# Side-chain changes in an antibody Fv modelled against an SCP2 domain-containing protein

The target, an SCP2 domain-containing protein from Burkholderiales, had this sequence: MTKIEAIKRINDRLGKPALTDKNTHFSSVVAYGTDEGWWLKIPFLTFKQDLHFVLNNEKTKSFQHLTIKGGQILSPAMKFRSTDGAADAFMTAAAPKRLIDLLQGGSKYNFTKHVVSEYRY

The starting binder was an antibody Fv: VH: EVQLVQSGAEVKKPGASVKVSCKASGYTFISYTYHWVRQAPGQGLEWIGGIMPFFRTPFYRRKFQGRVTMTADTSTSTVYMELSSLRSEDTAVYYCARSRELFIFALDYWGQGTLVTVSS VL: DVQVTQSPSSLSASVGDRVTITCRSSQSSPPDYGPNWLSWYLHKPGKAPQLLIYEDTILQSGVPDRFSGSGSGTDFTLTISSLQPEDFATYYCQQDYGDTVTFGQGTKVEIK

The two are predicted to dock like this:
């Protein structure tokens, strides 16, 4: 599943072109230490905008669509790790129903409430 | 080279306001949070507040809420702190500093300090 | 508000001495696990403060390895393994509590 394919599937279900390349962050499962999961890199410039995340898992042939309203994760108390002008987060694929930022020293933010839908392919 | 350069010393009367500037250079301005810290004579370091410049989101120590305003100008890479209703106990060296990361506050670079003297 | 208590408030030491400064916080930093958001600074009269250690144990770039940090939960220690002439200064711990930053009262390290 590619980013373009996932955007098309989601927009087709919504019946409108809500997702674009610019407003959508696509992540496939990658290795991180002894874990595997989704690495998110969220540019600071985008924190005030509505955001879409697509968390793709090729082993289960599925992806999850998340929405975050602009400004919703913007706060000095949201302790994301960051590099190169972007916030970093990591969520384990071992617990796909509990999407918590597990980066050491990171936000511990629970993204689960932002899941809109799941797709199979 | 990372630099934070502050405006010059100020002498004020009680009840006045002061506005201190802090110009950043040598890095991506919006990627960091900026903090203001003061030291009164014979006293320790006291955090006043901070600002996330691109978002223009200030946050203040409760003690200063209502007297302090922090702003940022992204076009000039400059942050400002304005302190109003000055009293003699506001006499201090005022530092600006940046955090290492936008959300996690360890202050890795500091301005040279600005002496503010409040006297009758 | 969260309190950060530093001790001792001052100490006298000679070049070559091992120096230990402690910092106690009334609450741990968020998040409750992972690195502690505690930093140590050196401050000399007429100069800006200098970051020595961040996230409890990580040495800032350019800081000599005679400085080390340790601790967990609410109790933290700065150690200088062999005091040098340039190390006579006031030391501060500082904790990050999310949208609030708190400095300890400072520890003045003076020549004996």

Residues are numbered sequentially along each chain, not by an antibody scheme, and binder residues are marked heavy or light. All structures and binding outcomes described here were predicted by computation, and none was observed experimentally.

The site combined helical target residues F44, L45 and F47 with neighboring loops. These supplied target K48, a stretch from I73 to G85 that mixed nonpolar side chains with the basic K79 and R81, and a segment from G105 to Y109. The Fv approached through its complementarity-determining regions (CDRs). Each step was made on, and compared with, the parent sequence, meaning the best design up to that point.

## Step 1. Light Y33G

With light Y33G, predicted affinity for the target stayed about the same. The tyrosine in CDR-L1 had rested against target K108, whereas glycine made no lasting contact. Since a whole aromatic ring could be removed without evident cost, that contact probably contributed little on balance. The change was not kept.

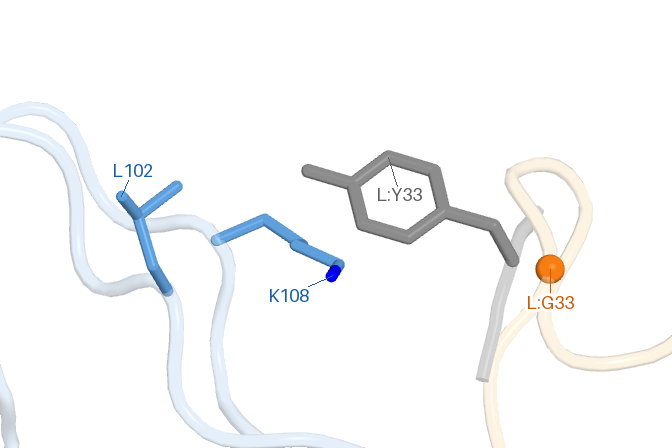
Light Y33G is shown with the old side chain in gray, the new residue in orange, and target L102 and K108 in blue. The close-ups each come from a single predicted structure, whose polar contacts are dashed; only those that persist from model to model count as bonds in the text.

## Step 2. Heavy S31F/light P35N

Compared with the parent sequence, the binder carrying heavy S31F/light P35N showed a gain in predicted affinity. In CDR-H1, serine had only grazed target F44 and G85, while the larger phenylalanine settled against both. In CDR-L1, asparagine preserved the proline's contact with target G105 and added hydrogen bonds to the backbone of target G105 and G106.

An amide can donate hydrogen bonds that proline cannot, and glycines leave their backbone accessible. Better packing, added hydrogen bonding or both could explain the gain, since the changes came together. Both entered the parent sequence.

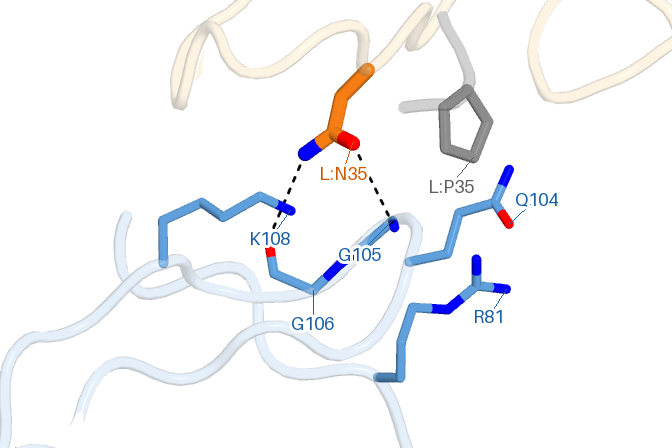
Light P35N is shown with target R81, Q104, G105, G106 and K108.

## Step 3. Heavy F54L

Binding was modelled for the heavy F54L variant, and the result was approximate parity with the parent sequence. This CDR-H2 phenylalanine had lain against target L45, with its backbone hydrogen-bonded to target K48. Leucine instead met target F44, as did heavy F103. One set of contacts seemed to have been traded for another of similar worth, and the parent sequence was retained.

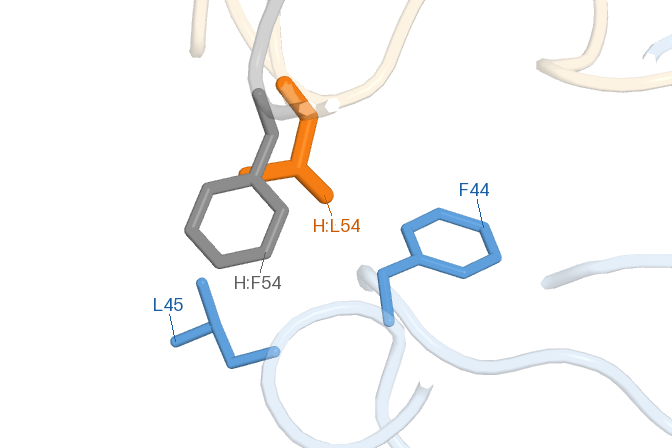
Heavy F54L is shown beside target F44 and L45.

## Step 4. Light W37F

Light W37F was predicted to bind more tightly than the parent sequence. Both the old and new rings in CDR-L1 leaned on target G105. Elsewhere, the backbone hydrogen bond to target K48 passed from heavy F54 to heavy F55, and heavy F103 lost contact with target M78.

These contacts did not readily explain the gain, although the smaller ring may have been easier to accommodate. The change was carried forward.

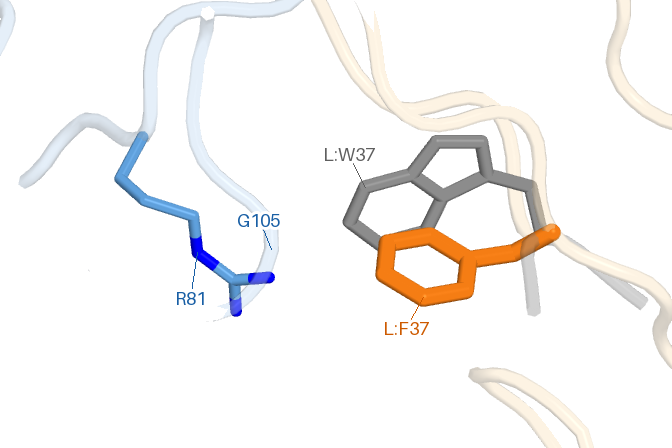
Light W37F is shown with target R81 and G105.

## Step 5. Heavy F54V

Carrying heavy F54V, the binder formed a predicted interaction far stronger than that of the parent sequence. In this parent, the CDR-H2 phenylalanine had touched target F44 and L45, whereas valine touched only F44. Heavy F103 regained target M78, while light Y33 parted from target A77 and light N35 lost its hydrogen bond to the target G106 backbone.

The contacts alone did not account for so large a gain. Because leucine had made little difference on an earlier parent, valine's compact, beta-branched shape may have suited the space beside the target helix better than either longer side chain. Heavy V54 joined the parent sequence.

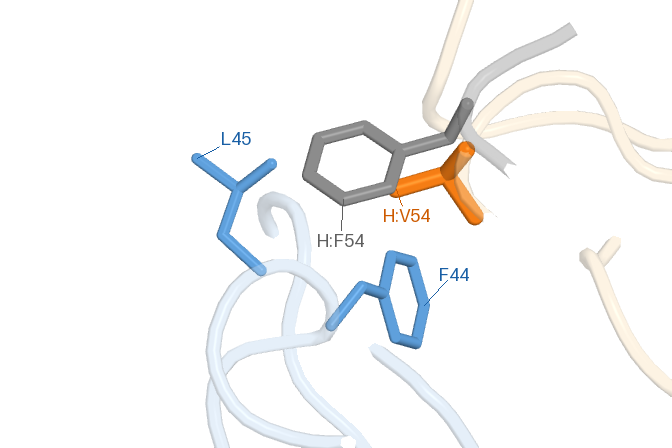
Heavy F54V is shown beside target F44 and L45.

## Step 6. Heavy T57M

With heavy T57M, computed affinity remained roughly where it was. Threonine in CDR-H2 had scarcely reached target L74 and P76, and the longer methionine lay against both. Heavy V54 also gained target L45, while heavy F103 exchanged target P76 for F44. The added nonpolar contact brought no net benefit, perhaps because ordering a flexible side chain has its own cost. The change was set aside.

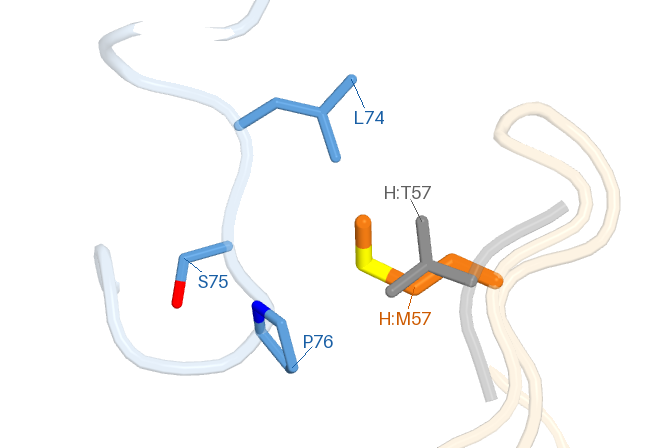
Heavy T57M is shown with target L74, S75 and P76.

## Step 7. Heavy F31R

Relative to the parent sequence, the binder carrying heavy F31R showed a large loss of predicted affinity. The CDR-H1 phenylalanine had covered target F44, D84 and G85. The variant could not be placed reliably, so the arginine's contacts were unknown.

Despite the nearby acidic target D84, a long, charged side chain may have been hard to accommodate beside target F44, although this explanation remained tentative. Phenylalanine was retained.

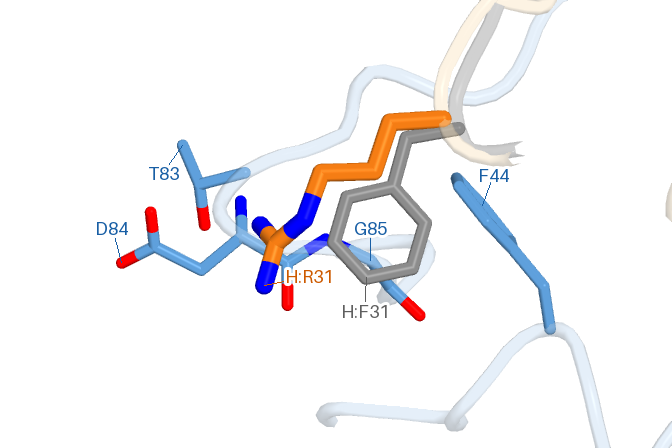
Heavy F31R is laid onto the earlier design's pose, with target F44, T83, D84 and G85.

## Step 8. Heavy E101Q/F105Q

When binding was computed for heavy E101Q/F105Q, the result was a loss relative to the parent sequence. Both positions lay in CDR-H3. Heavy Q101 kept the glutamate's hydrogen bond to the target S82 backbone but, being neutral, gave up the salt bridge to target R81. Heavy F105 had rested on target P76, whereas glutamine only skimmed target P76 and K79.

Heavy I104 also lost target K79 and light D99 lost target P76, although heavy F103 gained target F44. Lost charge pairing and poorer packing were both plausible causes, and this step could not separate them. Neither change was kept.

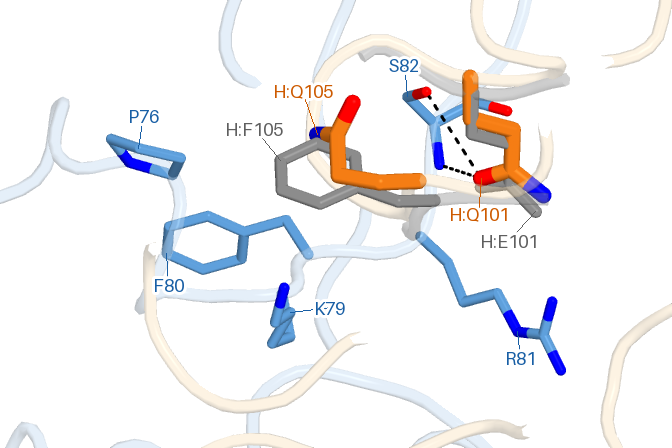
Heavy E101Q/F105Q is shown with target P76, K79, F80, R81 and S82.

## Step 9. Heavy F31N

Heavy F31N was predicted to be nearly indistinguishable in binding from the parent sequence. Asparagine maintained this CDR-H1 position's contact with target F44 but not those with target D84 and G85, and neighboring heavy I30 came against target L45.

An aromatic ring therefore appeared dispensable here. Polarity alone was also unlikely to explain the arginine result, leaving charge or length as better candidates. The parent sequence kept heavy F31.

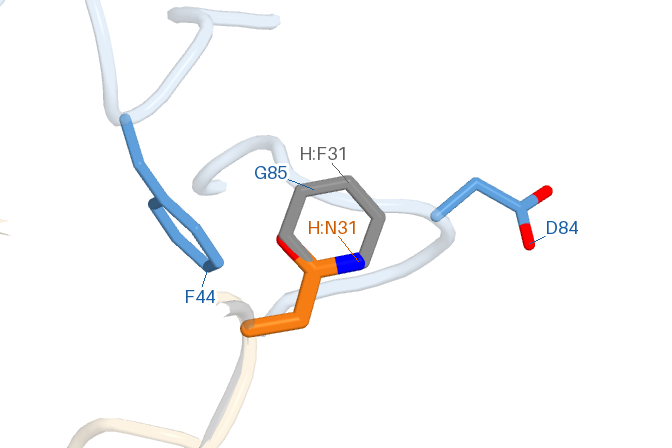
Heavy F31N is shown with target F44, D84 and G85.

## Step 10. Heavy E101L

Carrying heavy E101L, the binder made a far weaker modelled interaction than the parent sequence did. Leucine touched target F44 but could reproduce neither the glutamate's salt bridge to target R81 nor its hydrogen bond to the target S82 backbone. Its CDR-H3 neighbor, heavy R100, took up hydrogen bonding to target S82, and heavy F55 leaned on target K48. Meanwhile, heavy F31 lost target F44 and D84, and heavy V54 lost target F44.

Together with step 8, this suggested that the position needed an acidic, hydrogen-bonding group for which nonpolar contact was a poor substitute. The glutamate stayed.

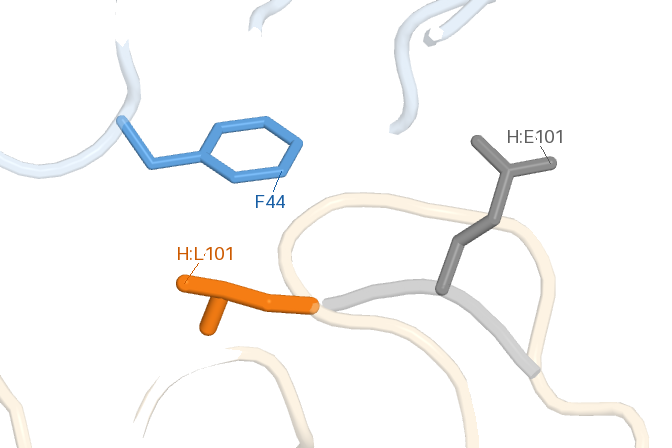
Heavy E101L is shown near target F44, with the old binder laid onto the new pose.

## Step 11. Heavy L102V

The heavy L102V variant's predicted affinity sank below that of the parent sequence. Both leucine and valine contacted target F44 from CDR-H3. Around them, heavy F31 lost target F44, heavy F103 gained it, and heavy V54 reached target L45.

The contacts gave no clear cause, but the shorter valine may have fitted less closely against the target ring. The side chain favored at heavy position 54 thus did not transfer to another position facing the same target residue. Leucine was retained.

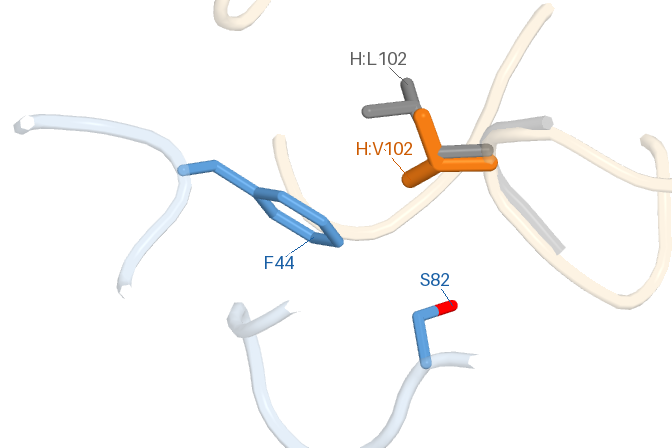
Heavy L102V is shown with target F44 and S82.

## Step 12. Heavy V54L/F105W

With heavy V54L/F105W, predicted affinity decreased. Leucine in CDR-H2 added target L45 to the valine's contact with target F44, while tryptophan in CDR-H3 sat on target P76 as phenylalanine had. Heavy F103 traded target M78 for F44, and light N35 recovered its hydrogen bond to the target G106 backbone.

Both changes added bulk and may have crowded the interface. The loss agreed with the preference for valine suggested by steps 3 and 5, but the tryptophan's own effect was not isolated. Neither change was adopted.

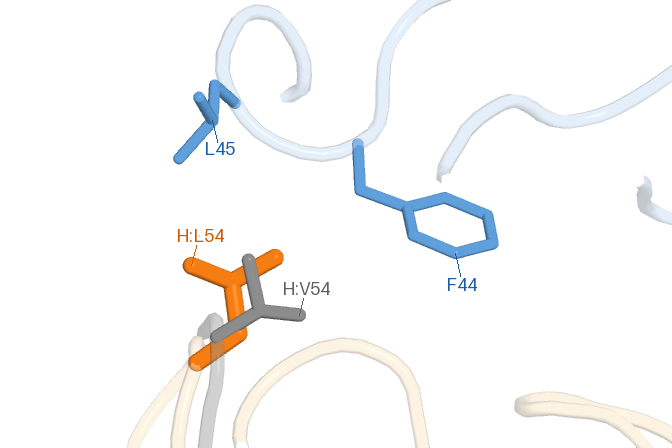
Heavy V54L is shown beside target F44 and L45.

## Step 13. Heavy I104E

Compared with the parent sequence, the binder carrying heavy I104E showed a loss of computed affinity. The CDR-H3 isoleucine had nestled against target K79 and R81. Glutamate hardly reached target R81 and formed no salt bridge, although light N35 gained a hydrogen bond to the target G106 backbone.

Lysine and arginine carry their charges on hydrocarbon stems, which can pack against nonpolar groups. The change probably sacrificed such packing without positioning its charge usefully, and it was not kept.

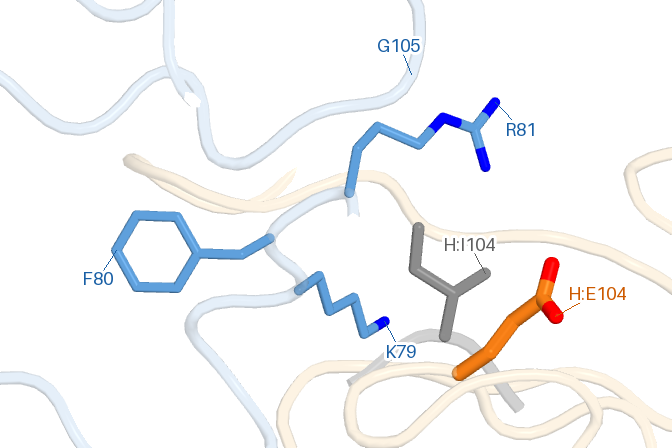
Heavy I104E is shown with target K79, F80, R81 and G105.

## Step 14. Heavy M52A

Binding was modelled for heavy M52A, and the result was a large loss relative to the parent sequence. Methionine had extended from CDR-H2 to target P76, whereas alanine made no persistent contact. Heavy F55 gained target P76 but left target F44, and heavy I104 lost target K79. Truncation probably opened a gap that neighbors could not fill without disturbing their own packing. Methionine remained in the parent sequence.

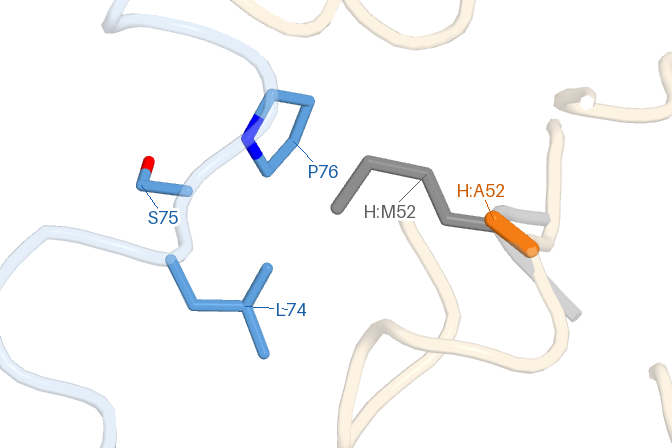
Heavy M52A is shown with target L74, S75 and P76.

## Step 15. Light D96G

Light D96G was predicted to bind more loosely than the parent sequence. The CDR-L3 aspartate had formed a salt bridge with target K79, and glycine offered no stable contact in its place. Light N35 came against target K79 but lost its hydrogen bond to target K108, while heavy F103 lost target P76 and heavy I104 lost target R81. Removing the lysine's charge partner was the simplest explanation, with added loop flexibility another possibility. The change was discarded.

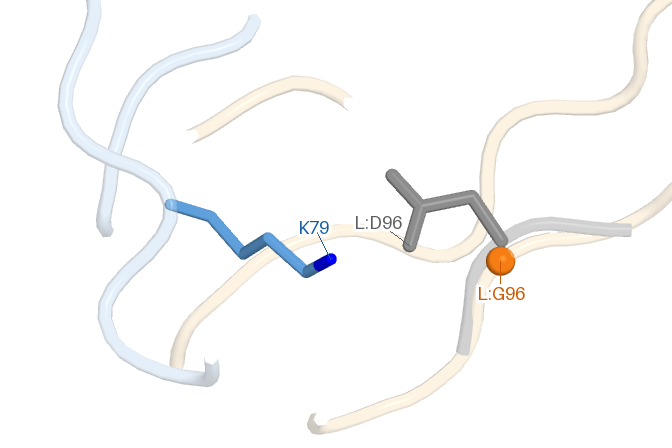
Light D96G is shown with target K79.

## The resulting design and the target's preferences

The best design was the one formed in step 5, carrying heavy S31F/F54V and light P35N/W37F. It was predicted to bind far better than the start, and its interface was modelled with confidence.

Its sequence was: VH: EVQLVQSGAEVKKPGASVKVSCKASGYTFIFYTYHWVRQAPGQGLEWIGGIMPVFRTPFYRRKFQGRVTMTADTSTSTVYMELSSLRSEDTAVYYCARSRELFIFALDYWGQGTLVTVSS VL: DVQVTQSPSSLSASVGDRVTITCRSSQSSPPDYGNNFLSWYLHKPGKAPQLLIYEDTILQSGVPDRFSGSGSGTDFTLTISSLQPEDFATYYCQQDYGDTVTFGQGTKVEIK

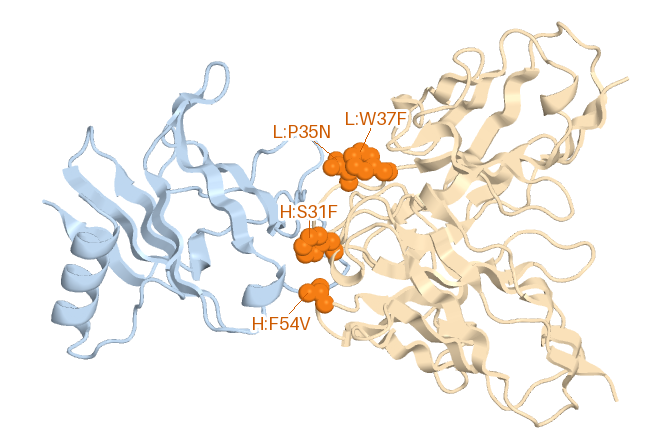
The whole final complex is shown with the target in pale blue, the binder in pale orange, and side chains that differ from the start as orange spheres.

The predictions favored closely fitted nonpolar side chains around target F44 and P76: compact valine at heavy 54, leucine at heavy 102, and the reach of methionine at heavy 52. Heavy F55 and F103 spanned the target helix and adjoining loop but were never varied, and heavy F105 was never varied alone. Heavy 31 accepted phenylalanine or asparagine. Near target G105, phenylalanine was preferred to tryptophan at light 37, while light N35 offered hydrogen bonding of untested individual value.

For the target's basic residues, the predictions favored acidic partners, heavy E101 for target R81 and light D96 for target K79, with nonpolar heavy I104 alongside. They argued against removing those acids, placing glutamate at heavy 104 or arginine at heavy 31, shortening heavy 52 or 102, and enlarging heavy 54 and 105 together. Overall, they rewarded suitable shape and well-placed charge more consistently than additional contact.